Changes to a nanobody designed against a MoaB/Mog domain-containing protein

Target, a MoaB/Mog domain-containing protein from Microbacteriaceae: MSAPETLRTARVIVASTSAATGDAADRTGPLIVAWLRERGFETPEPVVVADGDPVAEAVTRALAEDADAVLTTGGTGISPSDATPEAVDPLLEVRLPGLIEELRRRGTAAGLPSAALTRGVAGFAGPAFVMTFPGSPGGVRDGLAVLDPLLEHLLDQRSGWSSGSHGAR

Starting nanobody, numbered sequentially rather than by an antibody scheme: QVQLVESGGGLVQAGGSLRLSCGASGTISGIFIIGWYRQASGKQRELVASIIGPNIIFYADSVKGRFTISRDNAKNTVYLQMNSLKPEDTAVYYCKARLGTSGRTEKYWGQGTQVTVSS

The predicted pose of the binder on its target:
Amino acid sequence: MSAPETLRTARVIVASTSAATGDAADRTGPLIVAWLRERGFETPEPVVVADGDPVAEAVTRALAEDADAVLTTGGTGISPSDATPEAVDPLLEVRLPGLIEELRRRGTAAGLPSAALTRGVAGFAGPAFVMTFPGSPGGVRDGLAVLDPLLEHLLDQRSGWSSGSHGAR
Amino acid sequence: QVQLVESGGGLVQAGGSLRLSCGASGTISGIFIIGWYRQASGKQRELVASIIGPNIIFYADSVKGRFTISRDNAKNTVYLQMNSLKPEDTAVYYCKARLGTSGRTEKYWGQGTQVTVSS
């Protein structure tokens, strides 16, 4: 049972207290799951959790379960309950702020000034890519458009995570 | 080729302790995630504890406060200290590692070590 696995996996976490308690439908998790499955990731149904510490716990579990990508949606705004950046940022070793900058740019260029207010984060936790998306379907679609040309490449680049030290030739 | 070898399993009375070891043959520089799973007879394999990157540690709720995972990079070894053992901890314990290779990450399993906790 020592054979390597080569298939990539992903996990989707929805940060929404109202969705977690059943007071609202999850409108974004299924979009992300479908997008990932179309690209060959083994992706379970979304995990829906309340805002705050439950997000950090869900992301850490996904990492421990060997996800290659962990994508979250919700909790990236400026409301008092929005806490996803605070939950996720401490887990990141390598940060890719340009991904969030591009997400903001797409929203503002499409005529949504409030896209500038998103506080998301993106980067790597160990070998896994992690990115937070806004909680709206439009924000999710923008985030996925940012990832579409990049996701396979950044995972391929990360595969040598521990070998980044300079080696003699 | 990478191999993981577990040791330290055995029979212990409830309330006792065991320390599992997982030795890795091969390069330690490529290990991104290493941890422990367990499989009780007739049940699915479940995650127990993992070290992710340099400093992220995960524990399953059923073992929090009783089990401690640690790594000794000089020895290419990961440990699971299991205290306050319960009959429900009886299972085969497997070490799993995830390594980076040639533009992909690869996952390896050990052969397992039996832990039996008697009442």
């Amino acid at each position: 049972m020592s054979a390597p696995e080569t298939l990539r996996t992903a996990r989707v976490i929805v940060a929404s207290t109202s969705a977690a308690t059943g007071d609202a439908a999850d409108r974004t998790g299924p979009l992300i799951v479908a997008w990932l499955r179309e690209r060959g990731f083994e992706t379970p149904e979304p995990v829906v959790v309340a805002d705050g510490d439950p997000v950090a716990e869900a992301v850490t579990r996904a990492l421990a379960e060997d996800a290659d990508a962990v994508l979250t949606t919700g909790g990236t705004g400026i409301s008092p309950s929005d806490a996803t950046p605070e939950a996720v940022d401490p887990l990141l070793e390598v940060r890719l702020p340009g991904l969030i900058e591009e997400l903001r740019r797409r929203g503002t260029a499409a005529g949504l000034p409030s896209a500038a207010l998103t506080r998301g984060v993106a980067g790597f936790a160990g070998p896994a890519f992690v990115m937070t998306f806004p909680g709206s379907p439009g924000g999710v679609r923008d985030g996925l458009a940012v990832l579409d040309p990049l996701l396979e490449h950044l995972l391929d680049q990360r595969s040598g995570w521990s070998s980044g030290s300079h080696g003699a030739r | 080729q990478v191999q993981l070898v577990e040791s330290g399993g055995g029979l212990v009375q409830a309330g006792g302790s065991l320390r599992l070891s997982c030795g890795a043959s091969g390069t330690i520089s490529g290990i991104f995630i290493i941890g422990w799973y367990r499989q009780a007879s007739g049940k699915q394999r479940e995650l127990v504890a993992s070290i992710i990157g340099p400093n992220i540690i995960f524990y399953a709720d059923s073992v929090k406060g009783r089990f401690t995972i640690s790594r000794d990079n000089a020895k290419n070894t990961v440990y699971l200290q299991m205290n306050s053992l319960k009959p429900e901890d009886t299972a085969v314990y497997y070490c799993k590692a995830r390594l980076g290779t040639s533009g992909r990450t690869e996952k390896y399993w050990g052969q397992g070590t039996q832990v039996t906790v008697s009442s």

All structures and effects on binding described here come from computation, and none is measured.

Trial 1. F32D replaces a CDR1 phenylalanine that rests against target Pro127, Trp161 and Ser162. Predicted binding is essentially unchanged, and the starting design remains the baseline. The pose shifts and Asp32 hydrogen-bonds to target Ser163, which may offset the lost aromatic contacts.

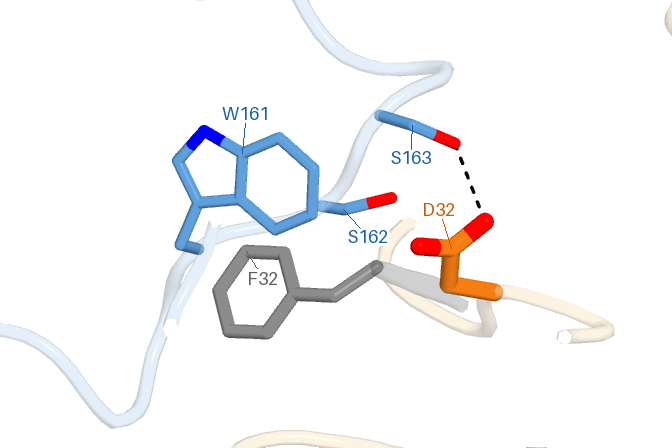
F32D near target Trp161, Ser162 and Ser163 (blue), with the old binder overlaid on the new pose, the old side chain gray and the new one orange. Each close-up shows one of several predicted models, with close polar atoms joined by dashes; the text follows the consensus of the predictions, so the two can differ.

Trial 2. I33L+G53T alters Ile33 in CDR1, which contacts target Asp66 and Pro127, and Gly53 in CDR2, which grazes target Glu93. The modelled interface improves, and both changes enter the baseline. Leu33 keeps the same partners, while Thr53 meets Glu93 more fully. In a shifted pose, binder Lys96 gains a salt bridge to target Glu5, and binder Thr105 forms a main-chain hydrogen bond with target Ser159. The repositioning may contribute, but neither change can be credited alone.

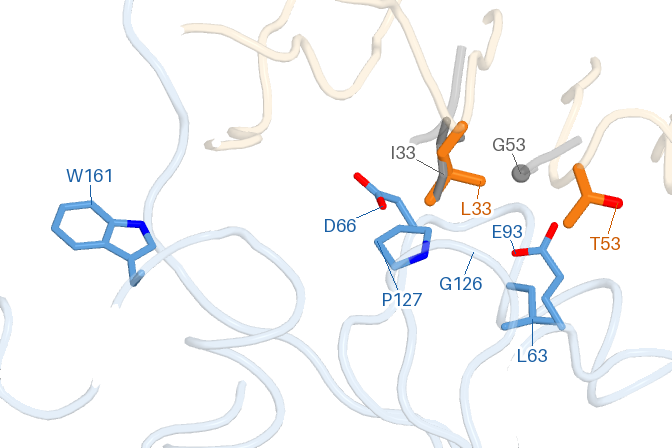
I33L+G53T, with target residues including Asp66, Glu93 and Pro127.

Trial 3. R98K exchanges a CDR3 arginine that forms salt bridges with target Asp66 and Asp68 and lies against Pro127. The variant comes out far behind in the prediction. Lys98 retains all three partners, so its contacts do not explain the large drop. Arginine's broad, flat guanidinium group may fit the acidic pair better than lysine's amine.

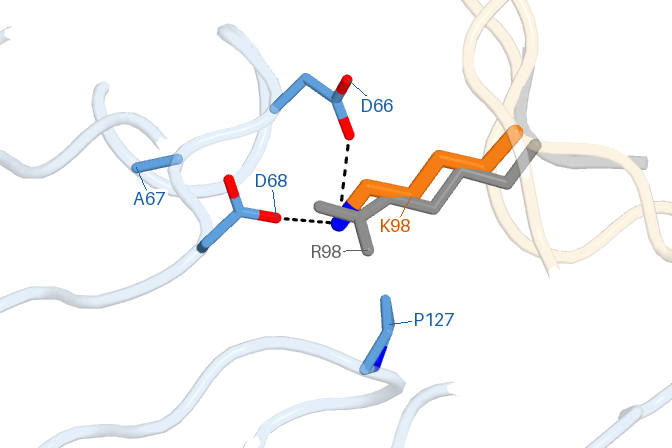
R98K beside target Asp66, Ala67, Asp68 and Pro127.

Trial 4. F58Y adds a hydroxyl to a CDR2 ring that touches target Arg61 and Ala64. The design is about level by the score, and the baseline stands. Tyr58 keeps both contacts and hydrogen-bonds to Arg61, a bond that may do little more than replace one to water.

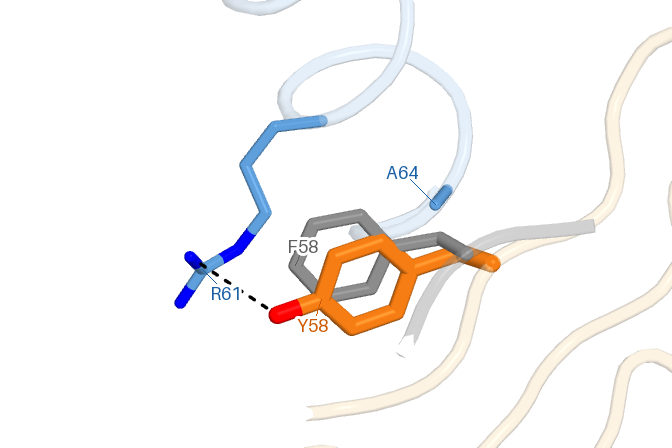
F58Y with target Arg61 and Ala64.

Trial 5. F32L replaces binder Phe32, which has no stable target partner in this baseline. Predicted binding stays much the same, and the change is not kept. Leu32 only brushes target Pro127, suggesting that neither side chain contributes much in this pose.

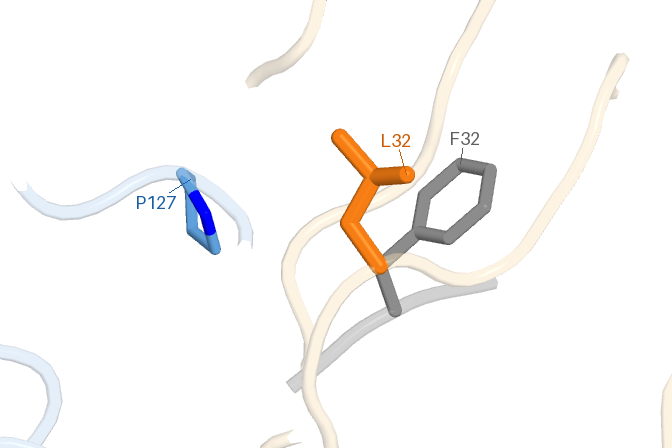
F32L near target Pro127.

Trial 6. F58Y+R98K alters both binder Phe58, next to target Arg61 and Ala64, and binder Arg98, next to target Asp66, Asp68 and Pro127. The modelled interface deteriorates sharply. Both positions keep their partners, but hydrogen bonds from binder Thr105 to target Ser159 and from binder Trp109 to target Glu5 disappear. Trials 3 and 4 point to R98K as the likely cause.

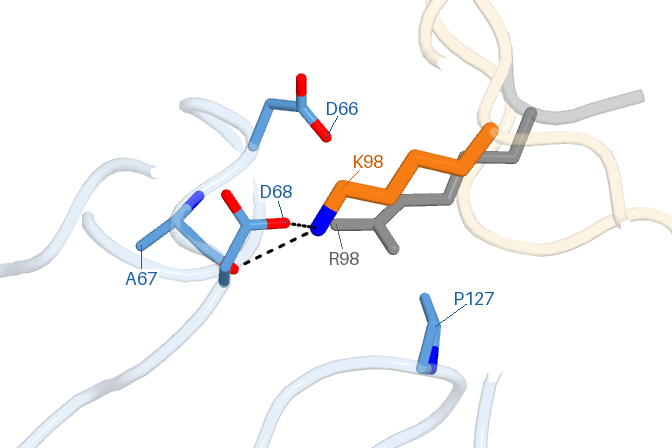
The R98K site of F58Y+R98K, with target Asp66, Asp68 and Pro127.

Trial 7. T53D+R98V replaces binder Thr53, which contacts target Glu93, and binder Arg98, which bridges target Asp66 and Asp68. By the model, this design is much less likely to bind. The pose shifts, Asp53 has no lasting contact, and Val98 touches only target Pro127. Lost salt bridges and repulsion between Asp53 and Glu93 are both plausible causes, which this trial cannot separate.

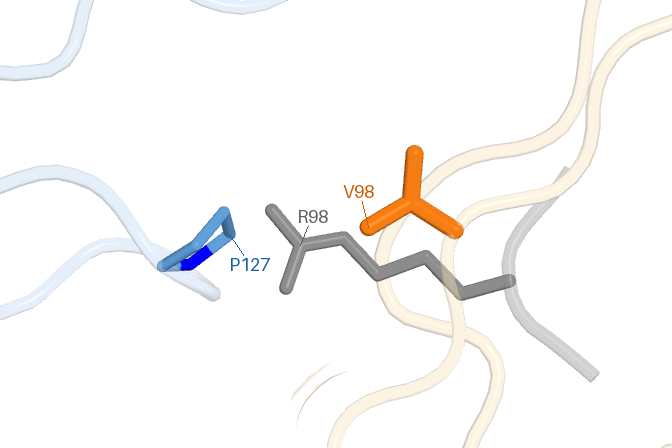
R98V near target Pro127, with the old binder overlaid on the new pose.

Trial 8. T105Y changes a CDR3 threonine whose main chain hydrogen-bonds to that of target Ser159. Predicted binding is improved, and the baseline becomes I33L+G53T+T105Y. Tyr105 preserves the bond and also lies against Ser159, while binder Phe32 gains contacts with target Gly126, Pro127 and Arg158. The larger ring probably helps the surfaces fit, outweighing losses such as the salt bridge from binder Lys96 to target Glu5.

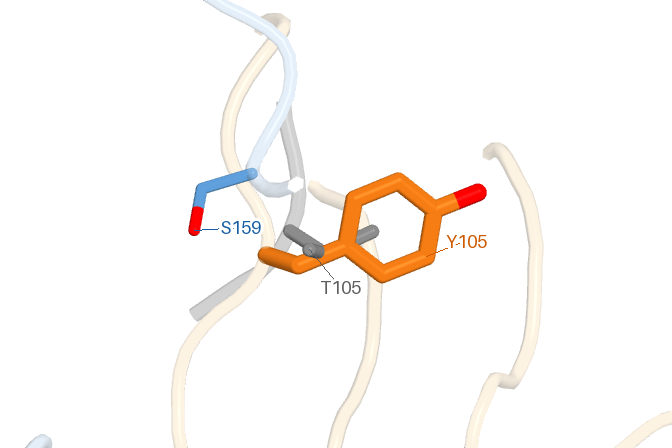
T105Y beside target Ser159.

Trial 9. R98P puts proline in place of the binder arginine that engages target Asp66, Asp68 and Pro127. The result is far inferior by the score. Pro98 makes no persistent target contact. The missing salt bridges probably matter, and proline may also distort the backbone of CDR3.

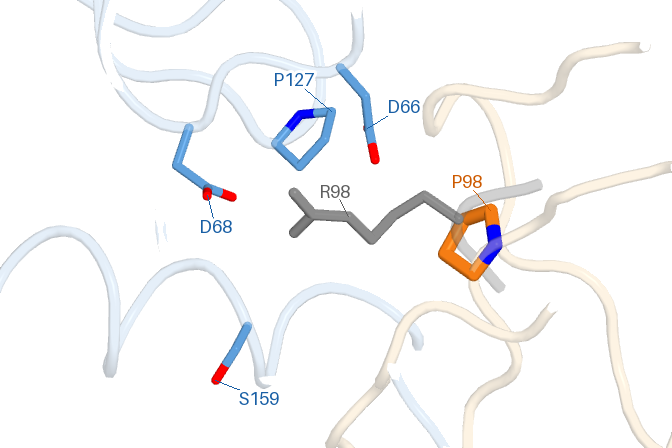
R98P with target Asp66, Asp68, Pro127 and Ser159.

Trial 10. F58Y+R98K is applied to the newer baseline, where binder Phe58 touches target Thr60, Arg61 and Ala64, and binder Arg98 pairs with target Asp66 and Asp68. Predicted binding is greatly reduced. Tyr58 loses Thr60, and Lys98 forms neither salt bridge, retaining only target Pro127. Lysine again appears to be a poor substitute despite its positive charge.

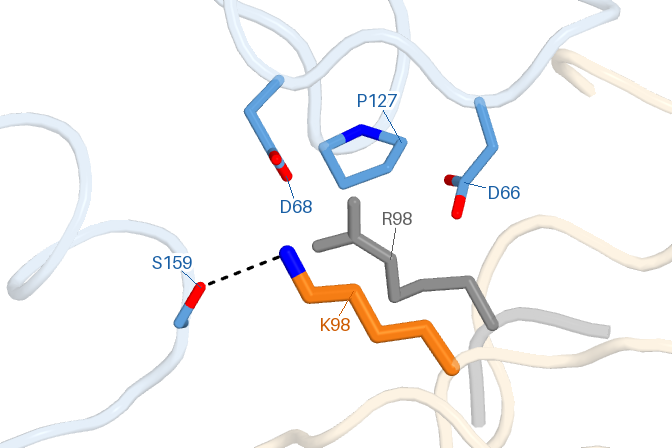
The R98K site of F58Y+R98K, with target Asp66, Asp68, Pro127 and Ser159.

Trial 11. F32Y adds a hydroxyl to binder Phe32, now set against target Gly126, Pro127 and Arg158. The variant comes out behind in the prediction. Tyr32 keeps only Pro127, and binder Tyr105 no longer lies against target Ser159. The longer, rigid side chain may be hard to accommodate and so disturb other contacts.

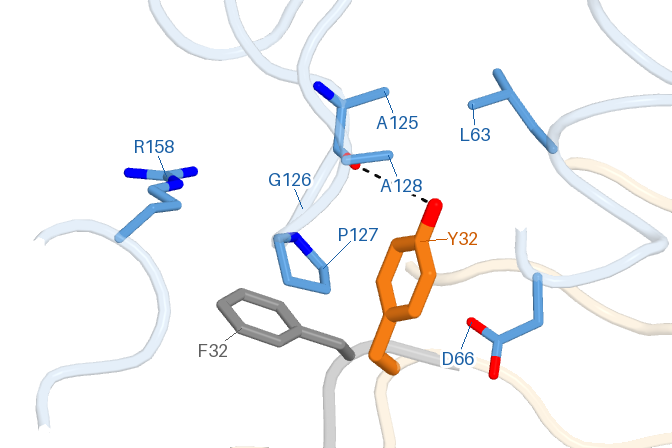
F32Y amid target residues including Gly126, Pro127 and Arg158.

Trial 12. F32L removes the same binder ring from beside target Gly126, Pro127 and Arg158. The modelled interface holds about steady, and the baseline is retained. Leu32 has no stable partner, but binder Leu33 reaches target Pro127 and binder Thr53 reaches target Glu93. Such adjustments may make the ring dispensable.

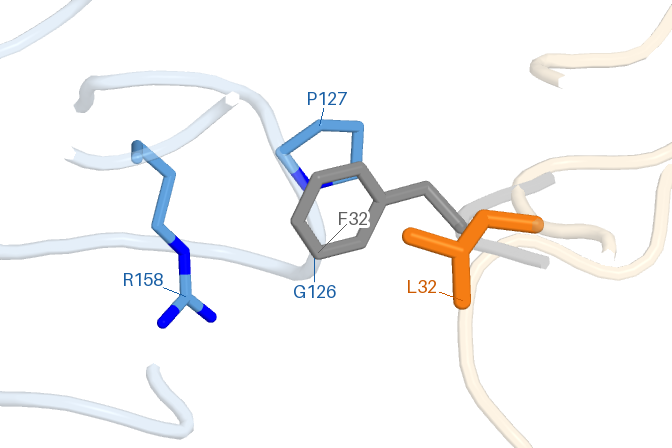
F32L with target Gly126, Pro127 and Arg158.

Trial 13. S29D+Y105A changes Ser29 in CDR1, which lacks a consistent target contact, and binder Tyr105, which bonds to and rests against target Ser159. The design is markedly inferior by the score. Asp29 just reaches target Ser163, while Ala105 grazes Ser159 without the hydrogen bond. Binder Phe32 also loses target Gly126 and Arg158. Alanine may be too small to seat this part of CDR3, although this trial alone does not isolate it.

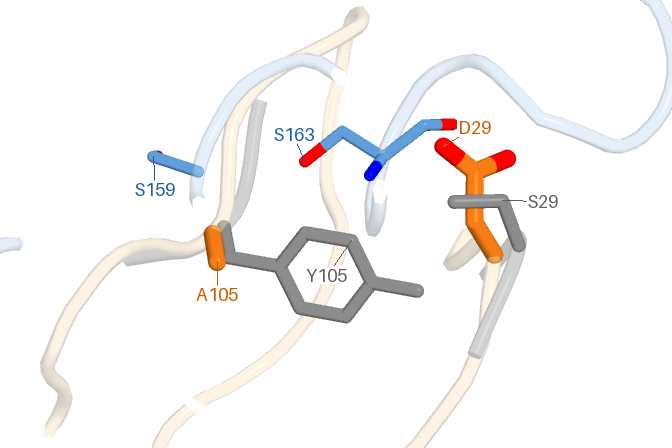
S29D+Y105A with target Ser159 and Ser163.

Trial 14. F32Q+L33I replaces binder Phe32, against target Gly126, Pro127 and Arg158, and reverts binder Leu33, against target Ala64 and Asp66. Predicted binding is about the same, so neither change is adopted. Gln32 skims Pro127, and Ile33 contacts Asp66 and Pro127. Leucine therefore seems inessential at position 33 in this setting. Binder Tyr105 also loses its close fit to target Ser159, so that contact alone may not explain the gain in trial 8.

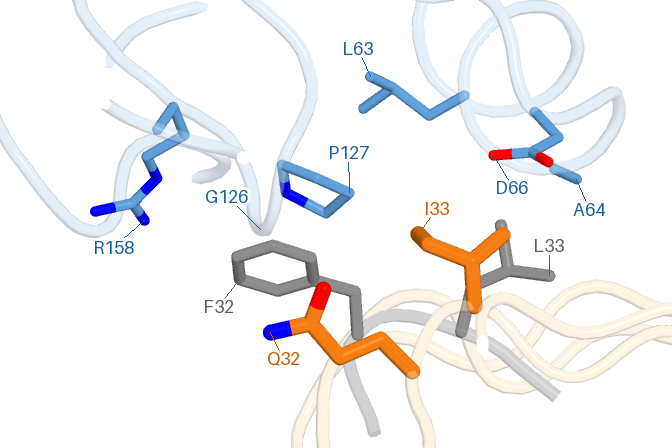
F32Q+L33I with target residues including Ala64, Asp66, Pro127 and Arg158.

Trial 15. S29D alone places a charge at binder Ser29, which has no regular target partner. By the model, the design is about as likely to bind as the baseline, which stays. Asp29 likewise makes no lasting contact. This tolerance implicates Y105A in the large loss of trial 13.

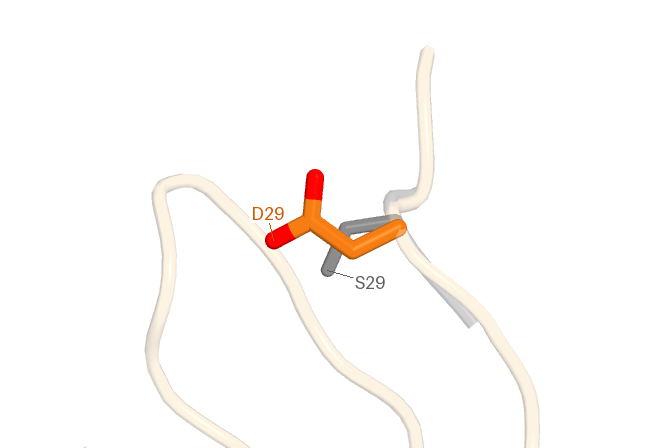
S29D, with no target residue near enough to be drawn.

Trial 16. S29D+F32L alters the unengaged binder Ser29 together with binder Phe32, which touches target Gly126, Pro127 and Arg158. The pair comes out roughly even in the prediction and is not carried forward. Neither new residue holds a target contact, while binder Leu33 and Thr53 adjust as in trial 12, perhaps compensating again.

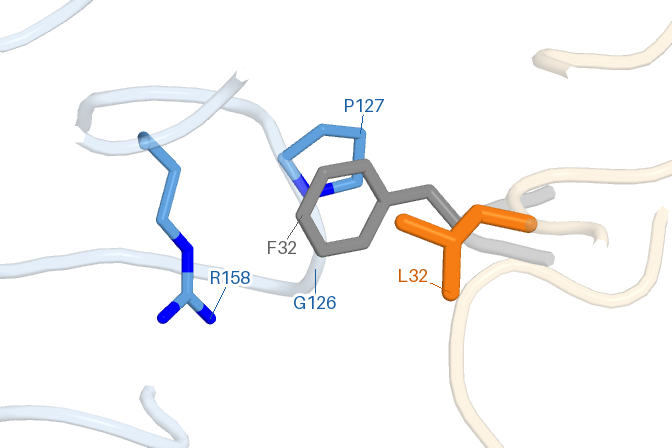
The F32L site of S29D+F32L, with target Gly126, Pro127 and Arg158.

Trial 17. I52W+E106L changes Ile52 in CDR2, which sits against target Leu63 and Ala64, and Glu106 in CDR3, which touches target Pro4. The modelled interface deteriorates. Trp52 keeps Leu63 but trades Ala64 for target Ala125 and Pro127, and Leu106 still meets Pro4. Binder Phe32 loses target Gly126 and Arg158. The bulky indole may crowd its neighbours, though removal of the glutamate's charge could also contribute.

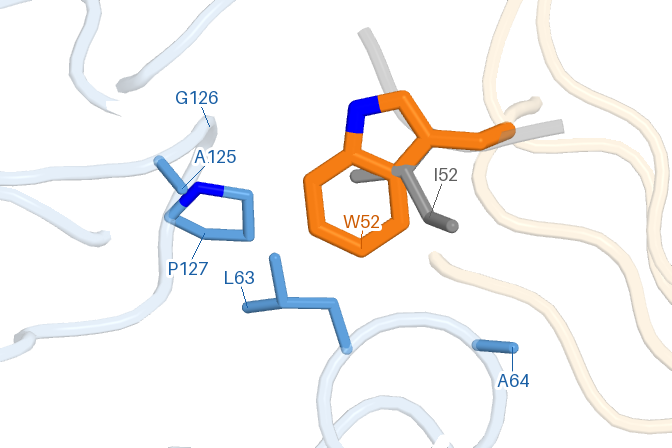
I52W with target Leu63, Ala64, Ala125, Gly126 and Pro127.

The best design overall is I33L+G53T+T105Y, from trial 8. It is superior to the starting nanobody by the score, and its interface is predicted with confidence.

Final nanobody: QVQLVESGGGLVQAGGSLRLSCGASGTISGIFLIGWYRQASGKQRELVASIITPNIIFYADSVKGRFTISRDNAKNTVYLQMNSLKPEDTAVYYCKARLGTSGRYEKYWGQGTQVTVSS

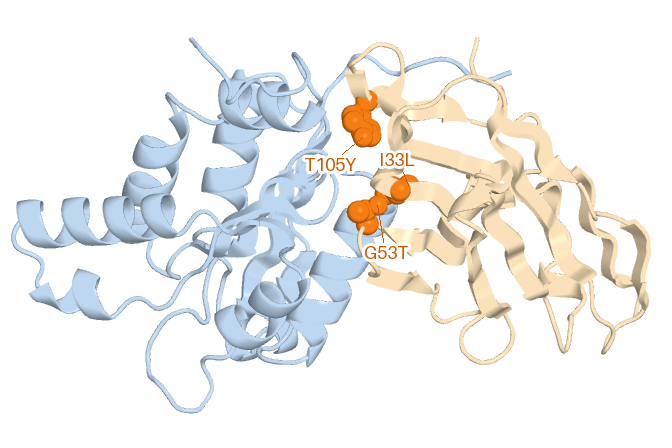
The whole final complex, with the target pale blue, the binder pale orange and the side chains that differ from the start as orange spheres.

Against this target, the predictions most clearly favor arginine at binder position 98, where it pairs with the target loop residues Asp66 and Asp68 and rests on Pro127. Binder Lys96 and Lys107 add salt bridges to the same acidic patch, though neither is varied. At binder position 105, tyrosine is preferred to threonine and apparently much preferred to alanine, with a main-chain hydrogen bond to target Ser159.

The target helix around Ala64 is covered by the largely hydrophobic binder residues Leu33, Leu47, Ser50, Ile52 and Phe58, with tyrosine tolerated at 58. Binder Leu33 and Thr53 are favored as a pair, but their separate roles are unresolved, and Thr53 has no stable contact in the final model. Binder position 29 accepts aspartate, and position 32 accepts leucine and, in the settings tried, aspartate or glutamine.

The predictions argue against replacing binder Arg98, even with lysine, and against alanine at 105, tyrosine at 32 and the combination I52W+E106L.